# Mutational analysis of a minibinder against endoribonuclease YbeY

The target is endoribonuclease YbeY from Alphaproteobacteria.

Target sequence: MTARNKLRIDISIQCDEWKKALPGLRDLARRAVRASLKHFETGNESEISIVFADDDFIRDLNKRYRGKDKPTNVLSFPQDGGHSLGDVVLAFETIKRESKDQKKKLKDHTAHMLAHGTLHLMGMDHENNTKAEEMESLEILILKGLGVKNPYETK

Starting binder sequence: MKLSRMEQYDASLYIYVHAGLRFLIYLRDGGDGDDYDDEDEEEDIAFAERGLRLLRYFRSEELIEYLSEDTQRRFRAFFEAFFDLQ

Predicted starting complex, target first:
Amino acid sequence: MTARNKLRIDISIQCDEWKKALPGLRDLARRAVRASLKHFETGNESEISIVFADDDFIRDLNKRYRGKDKPTNVLSFPQDGGHSLGDVVLAFETIKRESKDQKKKLKDHTAHMLAHGTLHLMGMDHENNTKAEEMESLEILILKGLGVKNPYETK
Amino acid sequence: MKLSRMEQYDASLYIYVHAGLRFLIYLRDGGDGDDYDDEDEEEDIAFAERGLRLLRYFRSEELIEYLSEDTQRRFRAFFEAFFDLQ
């Protein structure tokens, strides 16, 4: 971000387990979002909201807006027009389980989900192999700048 | 499946009201949340302000009726809780 562009990042931590598991969660969120947005042009003033939720809340959103009655790790709701880029919602239990299953630090997997969700707000997706490769390559670059190993390497 | 622009705004309003209601419920309970600190309060107020700003836009454009019934209901609950505190 240049000194001329203002970015407001609003965070809501709606699950105490997030605070207990990840000291410094707010700083992590701000760093990951800023690192992601460096790769895009934004307006002079931009806003983004980040919600650290639980599986119940994200399942409700997933059912309501995606037609899937199950939790997921992250959902993004882009906005167009005005200053808001949109909202990213992360689910604690799903992200924690995935970090254990994939043998990743919770902090690192959370940073990946924050970058992933922010890239979705900026219009990236996984609809085909070319788009998936582009998005994954950018995620790897962003995460390297955050000190997080490439999440797509098989171990 | 892609969301329409109205569905995206509906989701955002649903999210913002949810955070705003957390703050108002905390206040109505006499501030009895041990893990609810000054940062949490400030942040949930900021989400409530986003919701009010977006709702004000929808009201001025006569778009409220295009929000889902559930989102309208949650907004009504938010306003009622906020009014009781004043």
């Amino acid at each position: 971000m240049t000194a001329r562009n203002k970015l407001r990042i609003d965070i809501s931590i709606q699950c105490d387990e997030w605070k207990k598991a990840l000291p410094g969660l707010r700083d992590l969120a701000r760093r990951a979002v800023r690192a992601s947005l460096k790769h895009f042009e934004t307006g002079n003033e931009s806003e983004i909201s980040i919600v650290f939720a639980d599986d119940d809340f994200i399942r409700d959103l997933n059912k309501r807006y995606r037609g899937k009655d199950k939790p997921t790790n992250v959902l993004s709701f882009p906005q167009d027009g005005g200053h808001s880029l949109g909202d990213v919602v992360l689910a604690f239990e799903t992200i924690k389980r995935e970090s254990k299953d994939q043998k990743k630090k919770l902090k690192d997997h959370t940073a990946h989900m924050l970058a992933h969700g922010t890239l979705h707000l900026m219009g990236m997706d996984h609809e085909n192999n070319t788009k998936a490769e582009e998005m994954e390559s950018l995620e790897i670059l962003i995460l390297k700048g955050l000190g997080v190993k490439n999440p797509y390497e098989t171990k | 499946m892609k969301l329409s622009r109205m569905e995206q705004y509906d989701a955002s309003l649903y999210i913002y009201v949810h955070a705003g209601l957390r703050f108002l419920i905390y206040l109505r309970d006499g501030g009895d949340g041990d893990d609810y600190d000054d940062e949490d309060e400030e942040e949930d107020i900021a989400f409530a302000e986003r919701g009010l700003r977006l709702l004000r836009y929808f009201r001025s454009e006569e778009l409220i009726e295009y929000l889902s019934e559930d989102t309208q209901r949650r907004f009504r609950a938010f306003f009622e809780a906020f009014f009781d505190l004043q």

All structures and effects on binding are computed predictions, and none has been tested experimentally.

## Glu43Tyr and Phe83Arg

Binder Glu43, in helix 2, lies against target Ile11 and forms a salt bridge with Arg26, while Phe83 in binder helix 3 has no stable target contact. The double mutant is predicted to improve binding and becomes the template for further mutation. Tyr43 touches target Asp10, Ile11 and Arg26 and hydrogen-bonds to Arg30, whereas Arg83 makes no lasting contact. The ring's broader reach may help, but neither mutation is tested alone.

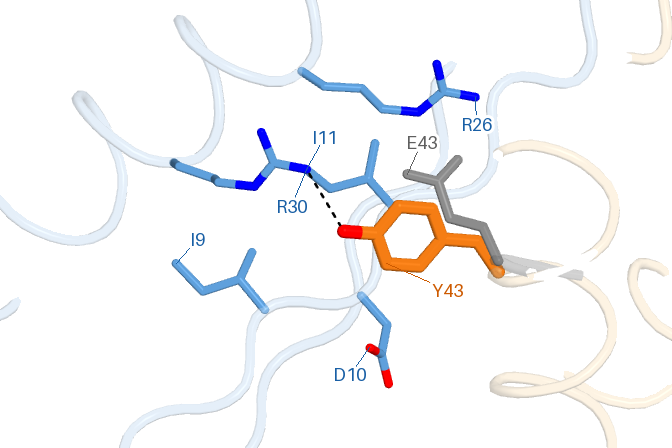
Glu43Tyr near target Asp10, Ile11, Arg26 and Arg30, with the old side chain gray, the new one orange and target residues blue. Only one of the repeated predictions is pictured each time, with dashes for its possible hydrogen bonds; the text follows the consensus of the predictions, so the two can differ.

## Met1Gln and Asp35Asn

Both positions lie in binder loops: Met1 grazes target Arg66, and Asp35 sits against the similarly charged target Asp16. The pair is predicted to be tolerated without benefit and is not retained. Gln1 has no stable contact, while Asn35 hydrogen-bonds to Asp16 and keeps a backbone bond to target Lys19. Any relief of repulsion appears small or offset.

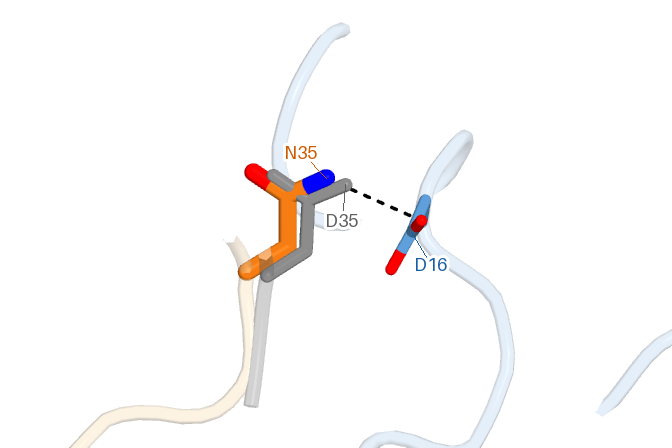
Asp35Asn beside target Asp16.

## Ala11Val

Ala11, in binder helix 1, nestles against target Tyr65 and Phe77. Valine is predicted to impair binding, so alanine stays. Val11 touches the same rings, but binder Leu3 loses target Phe77, binder Arg5 loses its salt bridge to target Asp80, and binder Gln8 shifts from target Pro78 to Asp80. The branched side chain probably displaces this end of the helix.

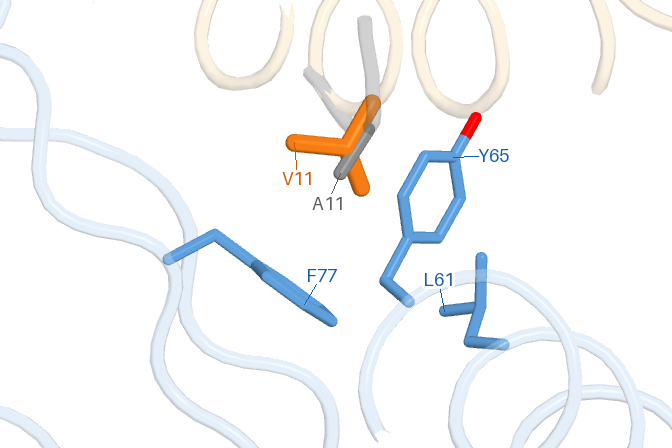
Ala11Val among target Leu61, Tyr65 and Phe77.

## Asp70Glu

Asp70, in binder helix 3, forms a salt bridge with target Arg64. Lengthening it is predicted to be advantageous, and Glu70 enters the template. It rests against Arg64 without the salt bridge, while binder Met1 and Tyr14 gain packing with target Arg66 and Asp60, respectively. The extra methylene may let the neighboring surfaces fit more closely.

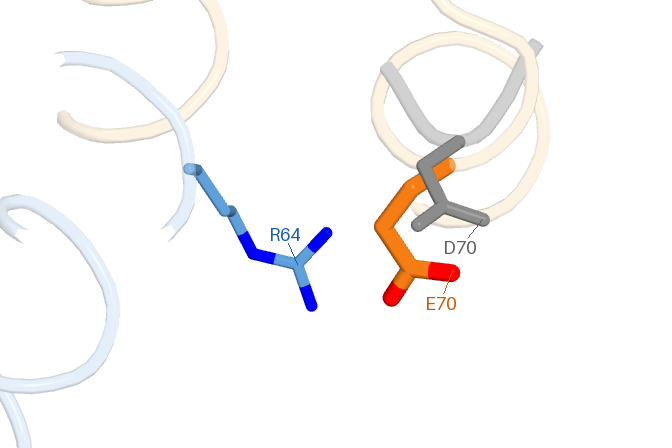
Asp70Glu beside target Arg64.

## Ala11Val and Ile45Tyr

Binder Ala11 contacts target Tyr65 and Phe77, whereas Ile45 in binder helix 2 has no regular target partner. This mutant is predicted to be severely damaging and is discarded. Val11 keeps both rings, but binder Leu3 loses them, again suggesting crowding. Tyr45 does not engage the target, so its contacts do not explain the larger penalty.

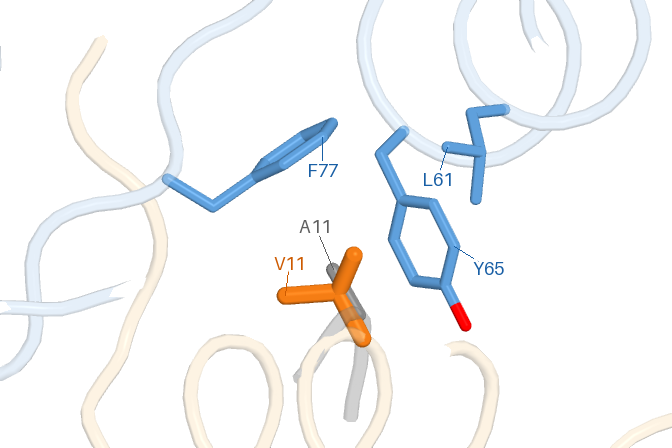
Ala11Val with target Leu61, Tyr65 and Phe77.

## Ile15Asn and His18Tyr

In binder helix 1, Ile15 lies against target Leu61, Phe77 and Asp87, and His18 hydrogen-bonds to target Gln14 and touches Phe57. Together the mutations are predicted to impair binding greatly, and the template stands. The mutant cannot be placed reliably on the target, leaving its contacts unknown. Burying a polar amide in a largely hydrophobic patch is a plausible cost, though Tyr18 may also contribute.

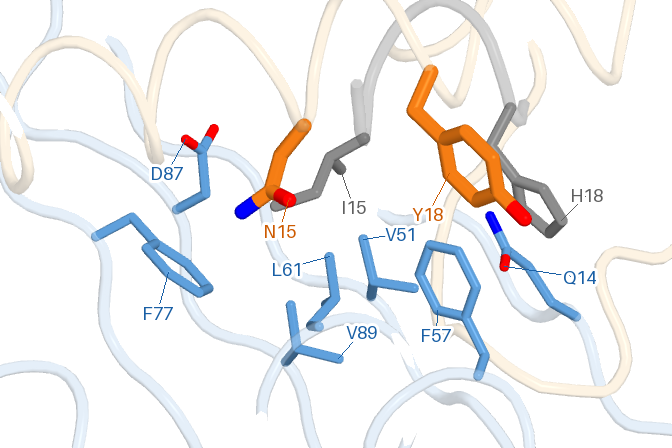
Ile15Asn and His18Tyr overlaid on the template's pose, near target Gln14, Phe57, Leu61, Phe77 and Asp87.

## Ala11Val and His18Tyr

Binder Ala11 faces target Tyr65 and Phe77, and binder His18 meets target Gln14 and Phe57. A large loss of binding is predicted, and neither mutation is kept. Tyr18 touches target Gln14, Val51 and Phe57 but lacks histidine's hydrogen bond. Val11 retains its neighbors, while binder Leu3 loses Tyr65 and binder Tyr9 loses its bond to the target Asp80 backbone. Added bulk at two points on one helix may compound the disturbance.

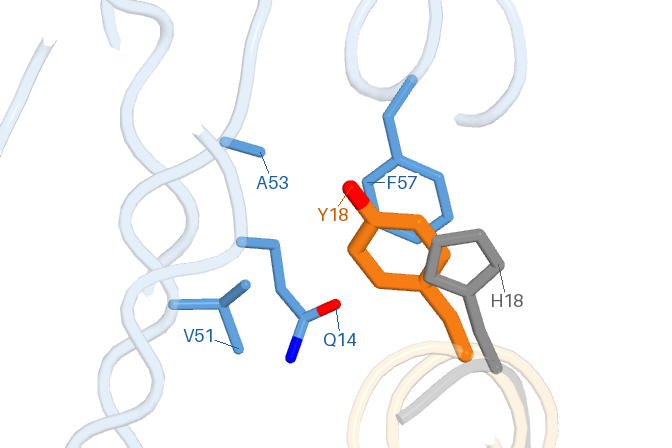
His18Tyr among target Gln14, Val51, Ala53 and Phe57.

## Arg5Lys

Arg5, early in binder helix 1, leans on target Asp80 and forms a salt bridge with it. Lysine is predicted to be strongly damaging and is not adopted. Lys5 keeps the positive charge but only brushes Asp80. Its shorter side chain may hold the carboxylate less reliably than arginine's broad guanidinium group does.

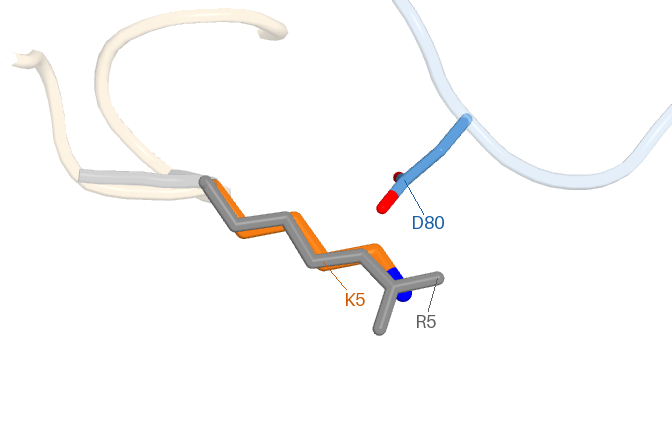
Arg5Lys beside target Asp80.

## Asp35Asn and Phe47Leu

Binder Asp35 adjoins target Asp16, and Phe47 in binder helix 2 covers the target strand residues Asp10, Ile11, Ser12, Ser49 and Val51. The combination is predicted to improve binding and becomes the template. Asn35 replaces a like-charge approach with a hydrogen bond to Asp16, while Leu47 contacts only Ser49. Asn35 brought no gain alongside Gln1, hinting that the smaller leucine suits this partly polar surface, but its effect is not isolated.

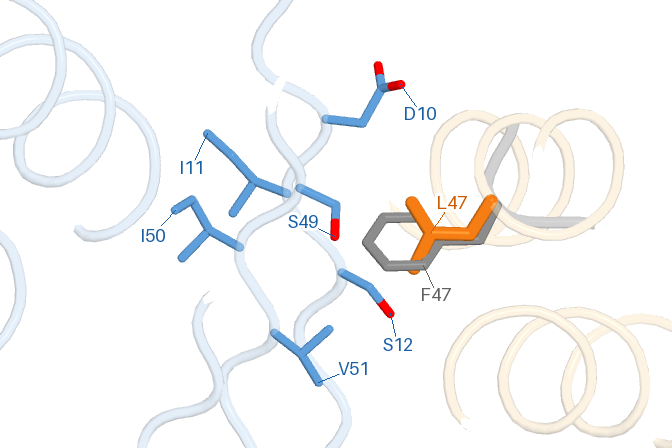
Phe47Leu over target Asp10, Ile11, Ser12, Ser49 and Val51.

## His18Tyr and Tyr43Asn

Binder His18 bonds to target Gln14, and binder Tyr43 spans target Asp10, Ile11, Arg26 and Arg30. Replacing both is predicted to impair binding, so the template is unchanged. Tyr18 touches Gln14 without bonding to it. Asn43 gives up both arginines but hydrogen-bonds to the Ile11 backbone. From this mutant alone, either loss could be responsible.

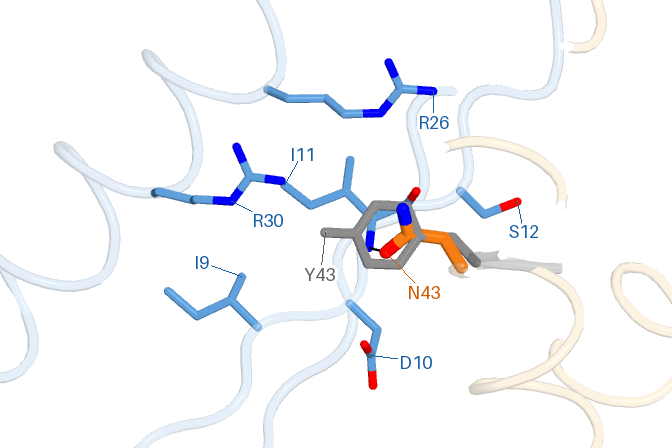
Tyr43Asn near target Asp10, Ile11, Arg26 and Arg30.

## Ile25Lys and Tyr43Asn

Ile25, in binder helix 1, has no persistent target contact, while binder Tyr43 reaches from target Asp10 and Ile11 to Arg26 and Arg30. The mutant is predicted to be neutral and is not carried forward. Lys25 finds no partner, and Asn43 again bonds to the Ile11 backbone. That bond may compensate for the missing ring, which points to Tyr18 as the liability in the preceding mutant.

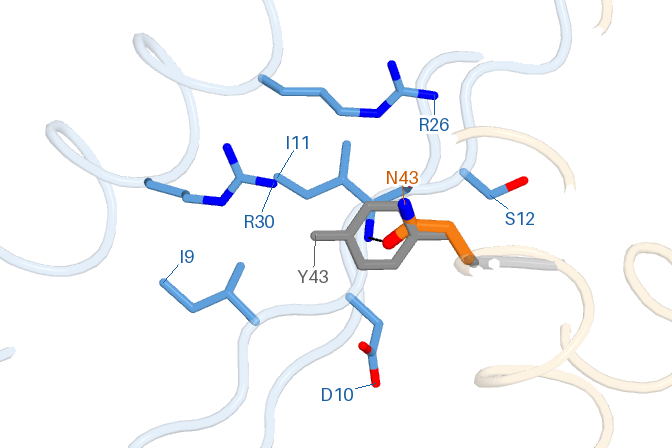
Tyr43Asn with target Ile9 through Ser12, Arg26 and Arg30.

## Ala11Val with Asn35, Leu47 and Glu70 present

Binder Ala11 still sits against target Tyr65 and Phe77. Valine is again predicted to be damaging and is rejected. Both rings remain in contact, but binder Asp10 loses its backbone bond to Tyr65, and binder Arg5 and Tyr9 lose their polar links to target Asp80. New bonds from binder Gln8 to Asp80 apparently cannot make up for a poorer fit.

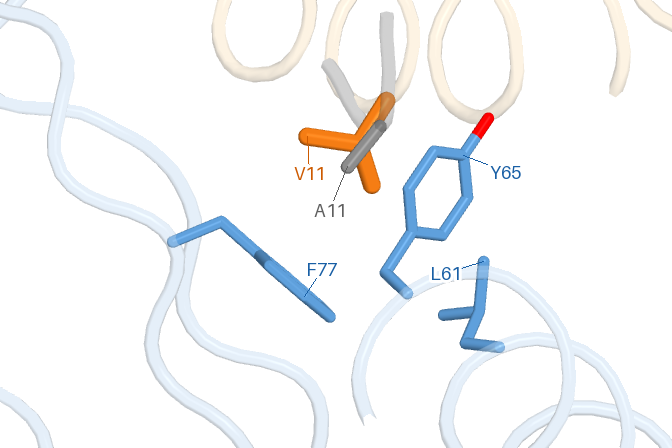
Ala11Val facing target Leu61, Tyr65 and Phe77.

## His18Tyr

Binder His18 hydrogen-bonds to target Gln14 and rests on Phe57. On its own, tyrosine is predicted to impair binding, and histidine remains. Tyr18 touches both residues without the hydrogen bond, and binder Tyr14 loses its packing against target Asp60. The compact imidazole probably positions a polar atom where the longer phenol cannot.

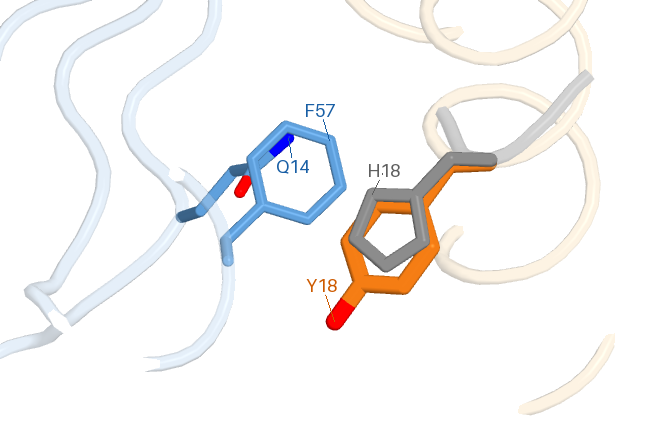
His18Tyr beside target Gln14 and Phe57.

## Tyr16Lys and Arg50Glu

Tyr16, in binder helix 1, hydrogen-bonds to target Gln79 and Asp87. Arg50, in binder helix 2, pairs with target Asp10 and bonds to the Ile48 backbone, close to the positive target Arg8. The two mutations are predicted to be damaging together and are dropped. Lys16 forms a salt bridge with Asp87 but loses Gln79. Glu50 pairs with Arg8 yet approaches the negative target Glu47, which loses its bridge to binder Arg53. The new ion pairs seem to be worth less than the networks they replace.

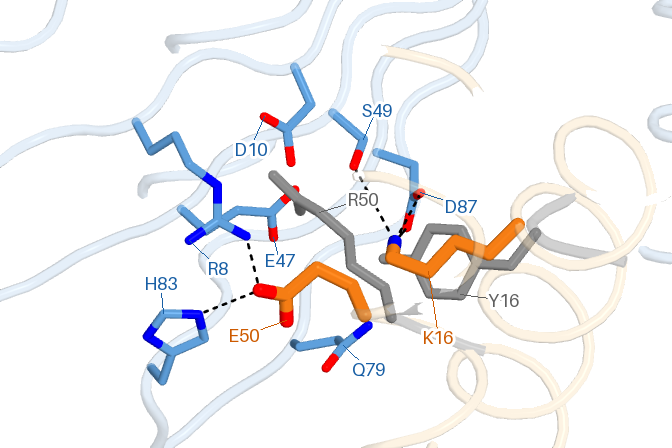
Tyr16Lys and Arg50Glu with target Arg8, Asp10, Glu47, Gln79, His83 and Asp87.

## Arg5Lys with Asn35 and Leu47 present

Binder Arg5 still pairs with target Asp80. Here lysine is predicted to be tolerated, though without a gain, so the template keeps arginine. Lys5 preserves the salt bridge that it lost in the earlier background. The outcome thus appears to follow the bridge, although the contacts do not explain why it survives here.

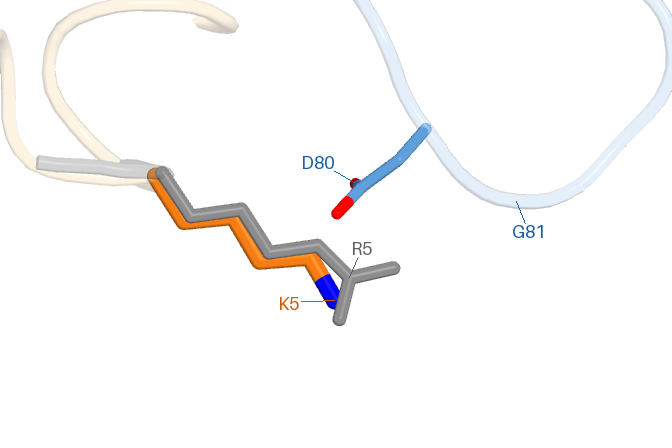
Arg5Lys near target Asp80 and Gly81.

## Ala19Val and Tyr43Asn

Ala19, in binder helix 1, scarcely reaches target Gln14, and binder Tyr43 contacts target Asp10, Ile11, Arg26 and Arg30. Predicted binding is essentially unchanged, and the template is retained. Val19 meets target Ser12, and Asn43 bonds to the Ile11 backbone. Binder Arg22 moves its hydrogen bonding from target Ile13 to Gln14, while binder His18 and Asn35 lose their bonds to target Gln14 and Asp16. These gains and losses may cancel.

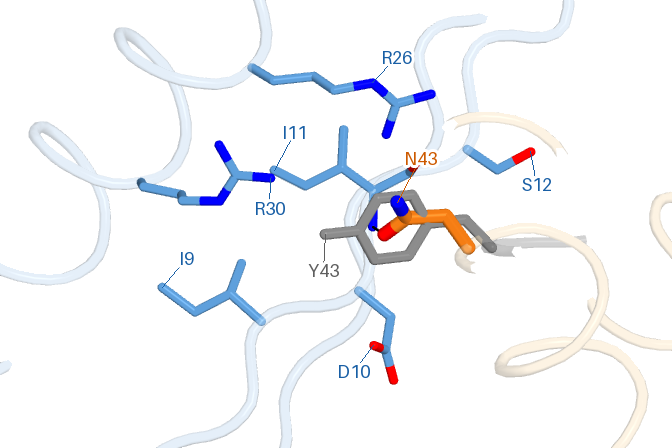
Tyr43Asn alongside target Ile11, Ser12, Arg26 and Arg30.

## Glu43Tyr, Phe83Arg, Asp70Glu, Asp35Asn and Phe47Leu combined

The best design carries these five mutations. It is predicted to bind far better than the starting design, and its interface is modeled with confidence.

Final binder sequence: MKLSRMEQYDASLYIYVHAGLRFLIYLRDGGDGDNYDDEDEEYDIALAERGLRLLRYFRSEELIEYLSEETQRRFRAFFEAFRDLQ

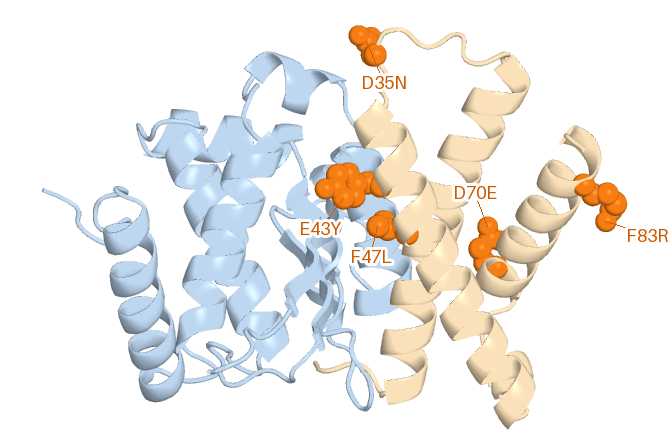
The final complex, with the target pale blue, the binder pale orange and side chains that differ from the start as orange spheres.

The predictions favor a closely fitted binder helix 1: small Ala11 against target Tyr65 and Phe77, hydrophobic Ile15 against target Leu61 and Phe77, and compact, polar His18 at target Gln14. Around this core, they favor a cation at position 5 that reaches target Asp80, most dependably arginine, and Tyr16 bonded to target Gln79 and Asp87.

Along binder helix 2, the favored design has an uncharged hydrogen-bonding residue at position 43, leucine at 47, and arginines at 50 and 53 facing target Asp10 and Glu47. Elsewhere, it places neutral Asn35 beside target Asp16 and the longer acid Glu70 against target Arg64. The preferences at positions 15, 16, 35, 43, 47 and 50 rest on paired mutations and are less certain, and position 53 is not varied.

The predictions argue against valine at 11, tyrosine at 18, and the combination of Lys16 with Glu50, and they suggest caution with a polar residue at 15. Overall, they favor side chains that preserve the fit and polar bonds of their neighbors over those that merely touch more of the target.